Mutating a nanobody against a universal stress protein

The starting design is a nanobody that sits on a largely helical patch of a universal stress protein from Thermodesulforhabdus norvegica. Every structure and binding outcome here is computed, not measured.

Target sequence: MEDRILAVINGKELLRETLVRACEFAARTSAAVLVLVVLQEDSDCLLESEIRSRIEPLIDEQRLNGINVEYFIVWGDVRREVIRFIVEHNVNSVVWPFVENEEILSAAVQVQRVTGCRVEFVRSRMKQ

Starting nanobody: QVQLQESGGGLVQAGGSLRLSCAASERSSDVTIMGWFRQAPGREREFLAQIIWVIDYPYYAESVKDRTTISRDNAKNTVYLEMNNLNADDTGIYFCAAGRVRRLGQEDDFKYWGQGTQVTVSS

Predicted starting complex, target first:
Amino acid sequence: MEDRILAVINGKELLRETLVRACEFAARTSAAVLVLVVLQEDSDCLLESEIRSRIEPLIDEQRLNGINVEYFIVWGDVRREVIRFIVEHNVNSVVWPFVENEEILSAAVQVQRVTGCRVEFVRSRMKQ
Amino acid sequence: QVQLQESGGGLVQAGGSLRLSCAASERSSDVTIMGWFRQAPGREREFLAQIIWVIDYPYYAESVKDRTTISRDNAKNTVYLEMNNLNADDTGIYFCAAGRVRRLGQEDDFKYWGQGTQVTVSS
Repeated sequence: MEDRILAVINGKELLRETLVRACEFAARTSAAVLVLVVLQEDSDCLLESEIRSRIEPLIDEQRLNGINVEYFIVWGDVRREVIRFIVEHNVNSVVWPFVENEEILSAAVQVQRVTGCRVEFVRSRMKQ
Repeated sequence: QVQLQESGGGLVQAGGSLRLSCAASERSSDVTIMGWFRQAPGREREFLAQIIWVIDYPYYAESVKDRTTISRDNAKNTVYLEMNNLNADDTGIYFCAAGRVRRLGQEDDFKYWGQGTQVTVSS
């Protein structure tokens, strides 16, 4: 069974960083990368369009580097949709944006607890 | 330890319905799914349905999905199985099970098992 790494995207914040980090892991492990965008049910079409326009060039770049990567967009609760996606797609590892949003961070904890997947958080580049 | 207690078995007429219940003695951090299996005499145990507890996400075996419903009552730590349009092939011992989801429909994900409840379908 091929290893599958999930990059979770819940908005524009840390979108590039999260996708790229998942692809970096895939390069070392020969895993496939699945990018899951989770939008709220009430999101407007402008947000979806902007996210697509950001993701597609990044995916094209990663594919040129030999990475097997594709993306999906779903609408709903981030915790529910990510858990569902993990079990349906046999995901092994998850890369998650460390955004300042309690609901999003709590969802990552629940995903790890429910599925047992390793969750790696991606943070903004900051001086230590 | 999680202990599972099935109830609701017995004799049912062909064409009828059953509703089984399974109460868990406690919540455990290593239990994220509950589900139902059955075993007819002389056959291997068969997966019927499971639910990922925290997101209320059901998953069904293809052979029974059109007449089966799994549901939960979070307050009572209880999972239910409803099955309609019963026939003789549905006769067997029905087991409640609990575990941690890794793959959908995989018996190996279920660590805790009830003792089973007999369902007999008469013509």

Numbering is sequential along each chain, with no antibody scheme. Mutated residues are always the binder's, and the residues they touch are the target's.

In CDR1, Thr32 meets target Val114. In CDR2, Ile52 rests on target Val87, Val54 on Val114, Ile55 on Arg80 and Ile83, and Tyr57 on Arg84, with a hydrogen bond to Glu88. In CDR3, Val101 and Leu104 also cover target Val87, while Arg100 and Arg103 reach target Arg113 and Asn90 respectively.

1. Ser28 to Asn changes a CDR1 residue with no lasting target contact. What this does to predicted binding, relative to the start, is essentially nothing. Asn28 also stays clear of the target, and although binder Arg103 lets go of target Asn90, there is no evident cost. Ser28 stays.

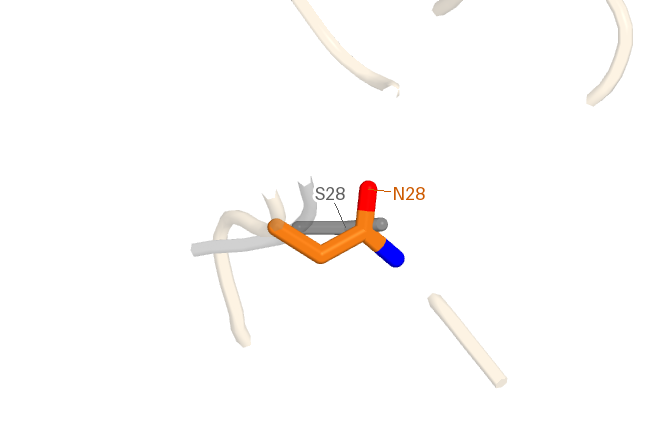
Ser28 to Asn, with the old side chain gray and the new one orange; target residues, blue in close-ups, are too distant to appear here. In every panel, a dashed line is a polar contact in that particular model; the text goes by what most predictions agree on, which may be fewer bonds.

2. The binder is changed by Ile55 to Asp, Tyr57 to Gln and Arg100 to Trp. Ile55 touches target Arg80 and Ile83, Tyr57 touches Arg84 and Glu88, and Arg100 hydrogen-bonds to the Arg113 backbone. What follows for predicted binding is severe impairment. No reliable pose emerges. Putting a charge against nonpolar target Ile83 may contribute, but the mutations cannot be separated.

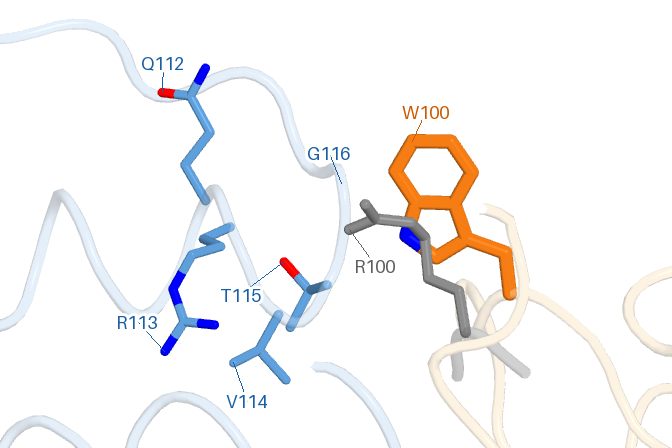
Arg100 to Trp, with target Arg113, Val114 and Thr115.

3. Thr32 to Met, Val54 to Pro and Asp56 to Glu come together. The first two replace residues on target Val114, while Asp56 only grazes Arg80. The combination is predicted to be unfavorable for binding. Its placement is uncertain; methionine may be too long for the site, or proline may distort CDR2.

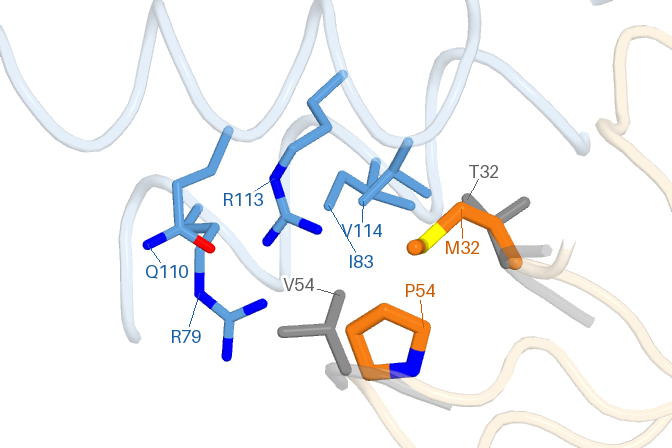
Val54 to Pro and Thr32 to Met, with target Arg79, Ile83 and Val114.

4. Ile55 to Phe, Arg100 to Thr and Arg103 to Met replace the partners of target Arg80 and Ile83, of Arg113, and of Met1 and Asn90. The modelled grip neither tightens nor loosens. The pose, however, changes: Phe55 lies against target Glu100, Asn101, Glu102 and Leu105, Thr100 against Arg123, and Met103 against Arg118 and Glu120. The tie therefore says little about the original site, and the variant is not kept.

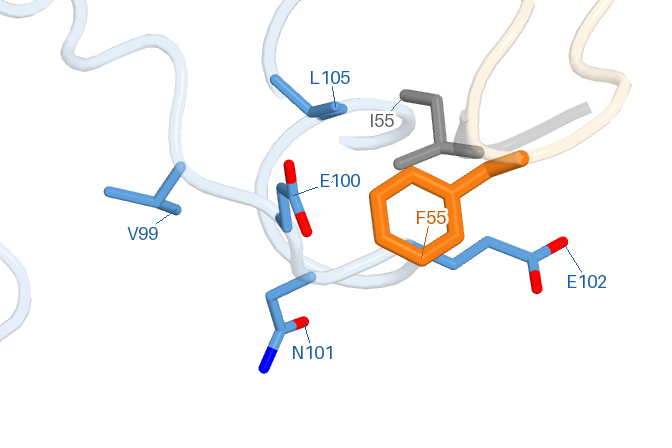
Ile55 to Phe, with the old binder laid onto the new pose beside target Glu100, Asn101, Glu102 and Leu105.

5. Tyr57 to Lys and Arg103 to Lys alter the contacts with target Arg84 and Glu88, and with Met1 and Asn90. What this variant does to predicted binding is reduce it sharply. It cannot be placed with confidence. Repulsion between Lys57 and target Arg84 is plausible, though neither mutation is tested alone.

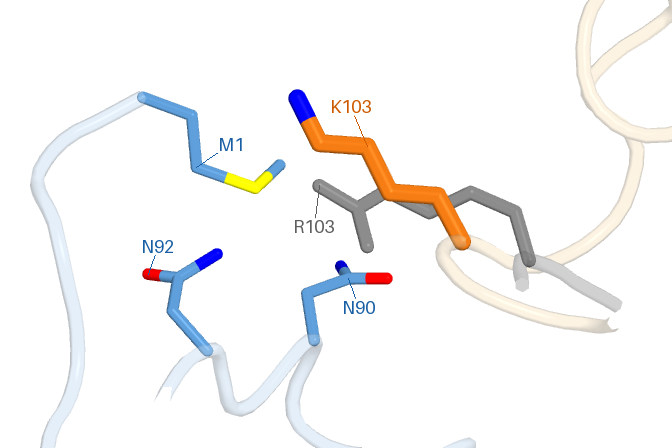
Arg103 to Lys, with target Met1, Asn90 and Asn92.

6. The binder is changed by Arg100 to Tyr and Val101 to Ser, at residues touching the target's Arg113 backbone and Val87. A large loss of predicted binding follows, with no dependable pose. Small, polar serine would probably cover target Val87 poorly, but the tyrosine may share the blame.

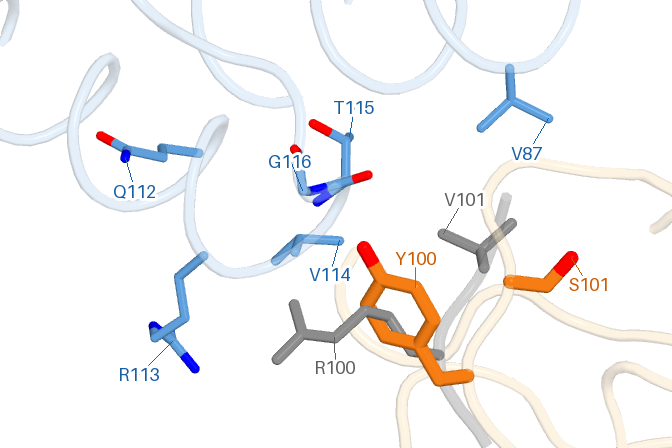
Arg100 to Tyr and Val101 to Ser, with target Val87, Arg113 and Val114.

7. Thr32 to Asn and Val54 to Ile change residues on target Val114, and Arg100 to Glu changes the partner of the Arg113 backbone. The set is neutral for computed binding and is not kept. Asn32 still touches Val114 without the hydrogen bond, and Glu100 makes no persistent contact. Ile54 adds target Arg79 and binder Tyr57 settles against Glu88, so extra packing may offset the lost bonds.

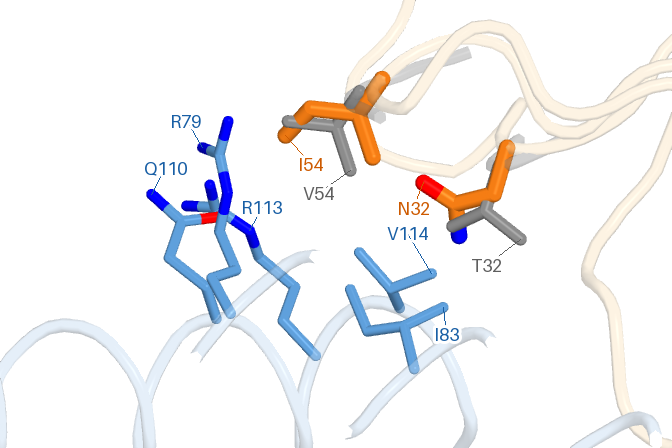
Val54 to Ile and Thr32 to Asn, with target Arg79, Arg113 and Val114.

8. Ile55 to Phe, Tyr57 to Phe and Leu104 to Asn replace residues lying along target Arg80, Ile83, Arg84, Val87 and Glu88. The predicted grip loosens greatly, and no trustworthy pose remains. Phe57 lacks the hydroxyl for bonding to Glu88, and Asn104 brings a polar group to Val87; either could matter, as could the bulk of Phe55.

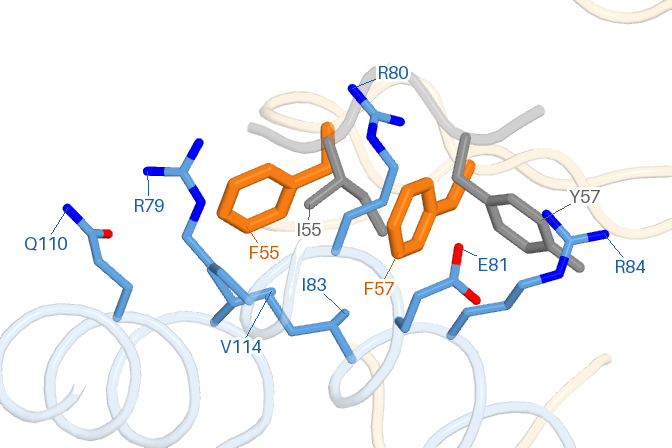
Ile55 to Phe and Tyr57 to Phe, with target Arg80, Ile83 and Arg84.

9. Thr32 to Ser trims a residue that rests on target Val114 and hydrogen-bonds to its backbone. What this does to predicted binding is improve it. Serine retains the hydroxyl and the same interactions, so the contacts do not explain the gain. This becomes the best design so far.

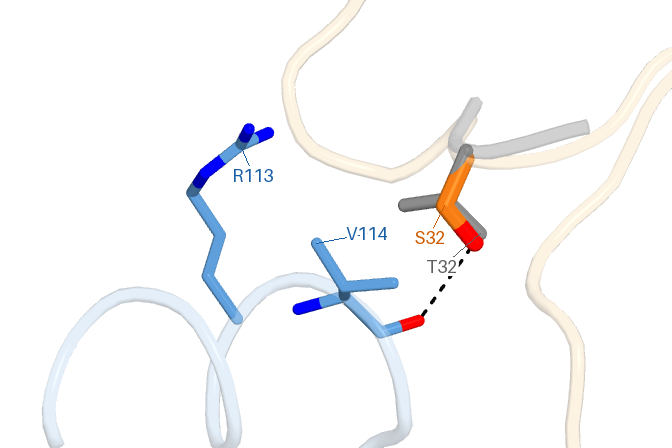
Thr32 to Ser, with target Arg113 and Val114.

10. The binder is changed by Ser29 to Asn, Val101 to Asn and Arg103 to Ile. Ser29 brushes target Arg113, Val101 now spans Val87 and Val114, and Arg103 leans on Asn90. What follows is a steep fall in predicted binding. The pose is unresolved, but as in variant 6, a polar residue at position 101 may be ill suited to the target's valines.

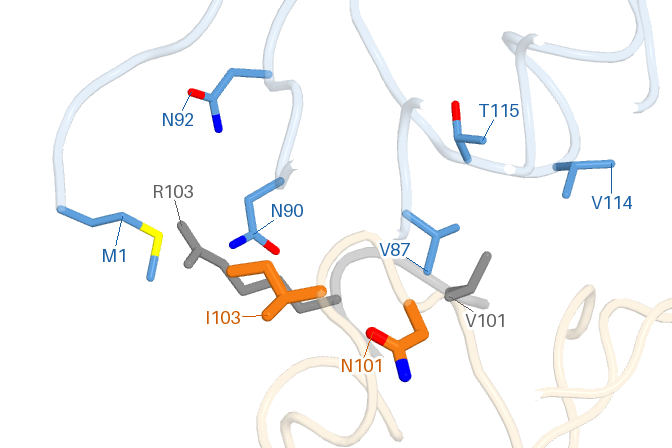
Val101 to Asn and Arg103 to Ile, with target Val87, Asn90 and Val114.

11. Arg100 to Glu, now alone, reverses the charge of a residue currently lying on target Val114 and Thr115. It is unfavorable for predicted binding. Glu100 holds no stable contact, and binder Ile52 and Arg103 lose touch with target Ile83 and Asn90 respectively. Lost packing is the likely cost, which the accompanying mutations in variant 7 may have made up for.

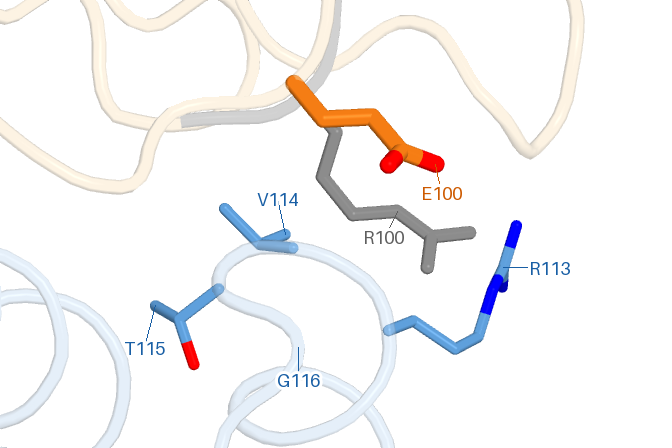
Arg100 to Glu, with target Arg113, Val114 and Thr115.

12. Tyr57 to Asn and Arg103 to Val shorten the residues that reach target Arg84 and Glu88, and Asn90. The modelled grip loosens drastically. There is no convincing pose to inspect, but the shorter side chains may fail to reach these partners.

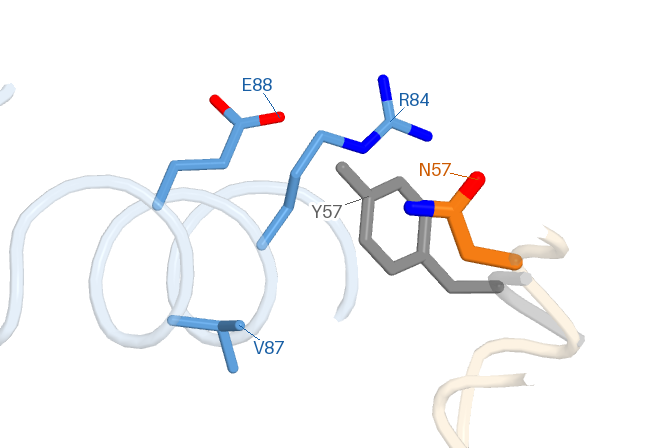
Tyr57 to Asn, with target Arg84, Val87 and Glu88.

13. Ser29 to Lys lengthens a residue that only skims target Arg113. It does essentially nothing to predicted binding. Lys29 makes equally faint contact, which suggests a position at the fringe of the interface. Ser29 stays.

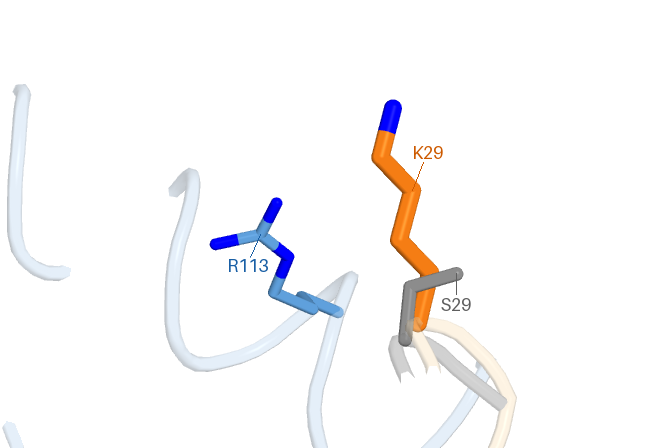
Ser29 to Lys, with target Arg113.

14. The binder is changed by Ser32 to Thr and Ile33 to Gln. Ser32 touches and hydrogen-bonds to target Val114, while Ile33 has no regular partner. What follows for predicted binding is enhancement, and both mutations are carried forward. Thr32 keeps the same contacts, Gln33 gains none, and binder Arg103 leaves target Asn90. Only Gln33 now differs from the start, which points to it as the useful change, although the contacts do not show why.

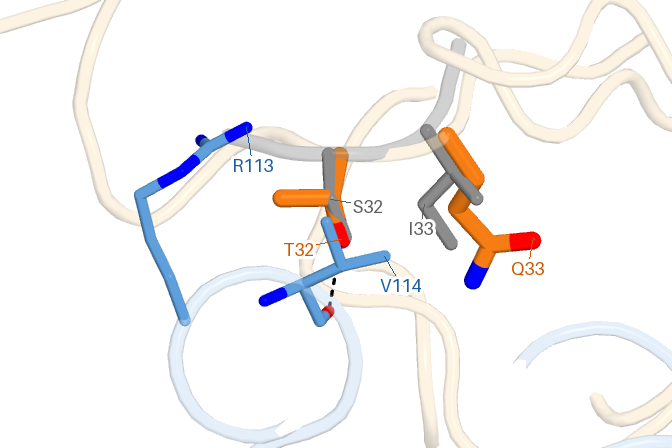
Ser32 to Thr and Ile33 to Gln, with target Arg113 and Val114.

15. Asp108 to Glu extends a CDR3 residue that does not engage the target. It is neutral for predicted binding and is not kept. Glu108 preserves the charge and remains unengaged, and binder Arg103 regains target Asn90 without apparent benefit.

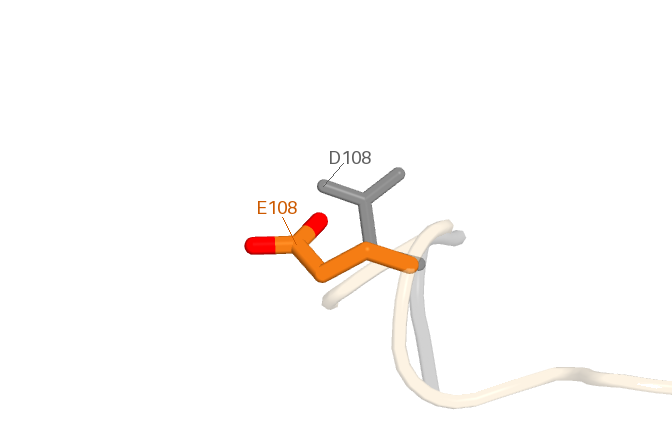
Asp108 to Glu, with no target residue near enough to draw.

16. Trp53 to Leu, Val54 to Ala and Asp108 to Glu come together. Of the old residues, only Val54 steadily touches the target, at Val114. The predicted grip tightens, and all three are carried forward. Ala54 keeps that contact and adds a backbone hydrogen bond to target Arg79, while Leu53 and Glu108 stay off the target. Since Glu108 alone is neutral, the smaller CDR2 residues probably help, perhaps by letting the loop settle closer, but their shares are unknown.

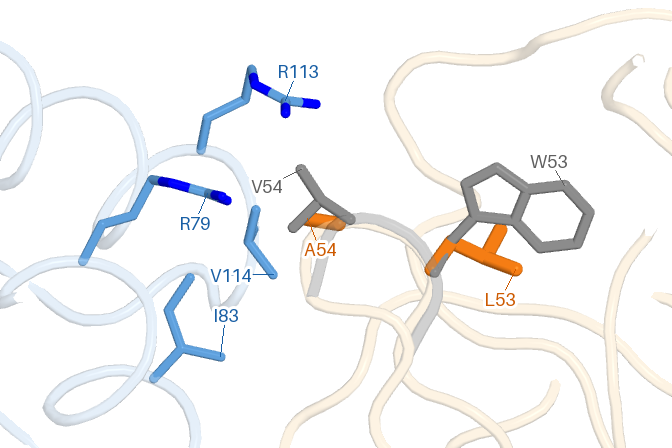
Val54 to Ala and Trp53 to Leu, with target Arg79, Ile83 and Val114.

17. Tyr57 to Glu replaces the residue that lies on target Arg84 and hydrogen-bonds to Glu88. What this does to predicted binding, relative to the best design so far, is essentially nothing. Glu57 still lies on Arg84 and forms salt bridges with it and Arg80, while binder Tyr59 takes over the bond to target Glu88. The exchange appears even, and Tyr57 stays.

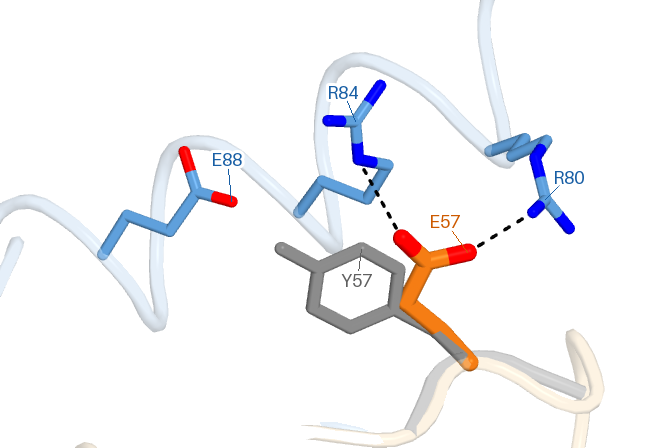
Tyr57 to Glu, with target Arg80, Arg84 and Glu88.

18. The binder is changed by Ile52 to Arg, at a residue seated against target Val87. Severe impairment of predicted binding follows, with no credible pose. A long, charged side chain probably cannot fit this nonpolar spot, particularly with target Arg84 nearby.

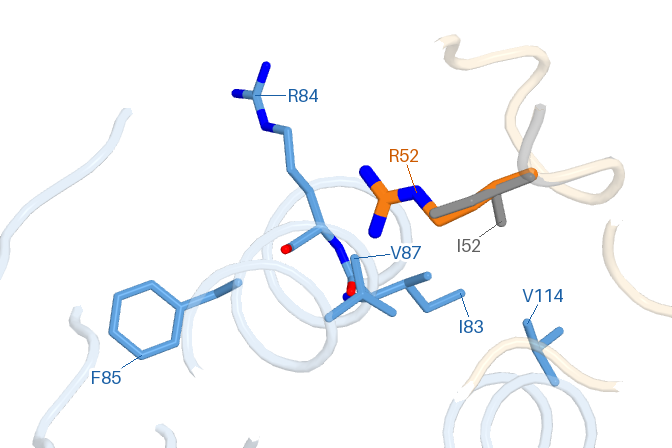
Ile52 to Arg, laid onto the earlier design's pose, with target Ile83, Arg84 and Val87.

The best design overall is variant 16, which carries Ile33 to Gln, Trp53 to Leu, Val54 to Ala and Asp108 to Glu. It is predicted to bind far better than the start, with moderate confidence in the modelled interface.

Final nanobody: QVQLQESGGGLVQAGGSLRLSCAASERSSDVTQMGWFRQAPGREREFLAQIILAIDYPYYAESVKDRTTISRDNAKNTVYLEMNNLNADDTGIYFCAAGRVRRLGQEEDFKYWGQGTQVTVSS

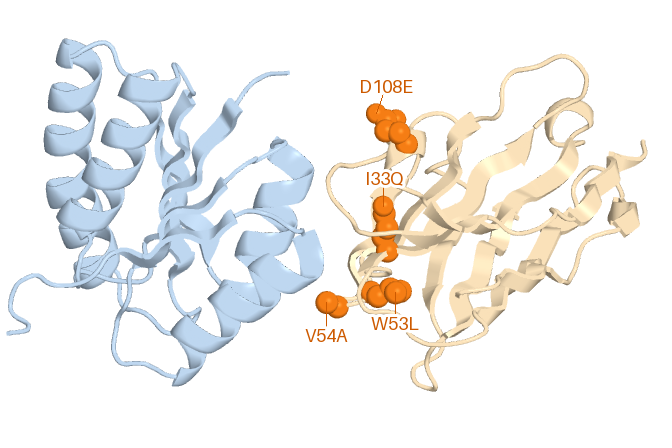
The final complex, with the target pale blue, the binder pale orange and the side chains that differ from the start as orange spheres.

Against this target, the predictions favor nonpolar cover for its Ile83, Val87 and Val114, supplied by binder Ile52, Ala54, Ile55, Val101 and Leu104. They favor serine or threonine at binder position 32 to bond with the target's Val114 backbone, and a slimmer CDR2, with Leu53 and Ala54 together, whose backbone bonds to target Arg79 and Arg80. Binder Gln33 seems to help indirectly. Position 57 accepts tyrosine or glutamate against the target's charged Arg84, and position 100 prefers arginine to glutamate beside target Arg113 to Thr115.

The clearest things to avoid are arginine at binder position 52 and an uncompensated glutamate at 100. Polar replacements at 55, 101 and 104 also look unfavorable in the predictions, though that evidence comes only from combined mutations.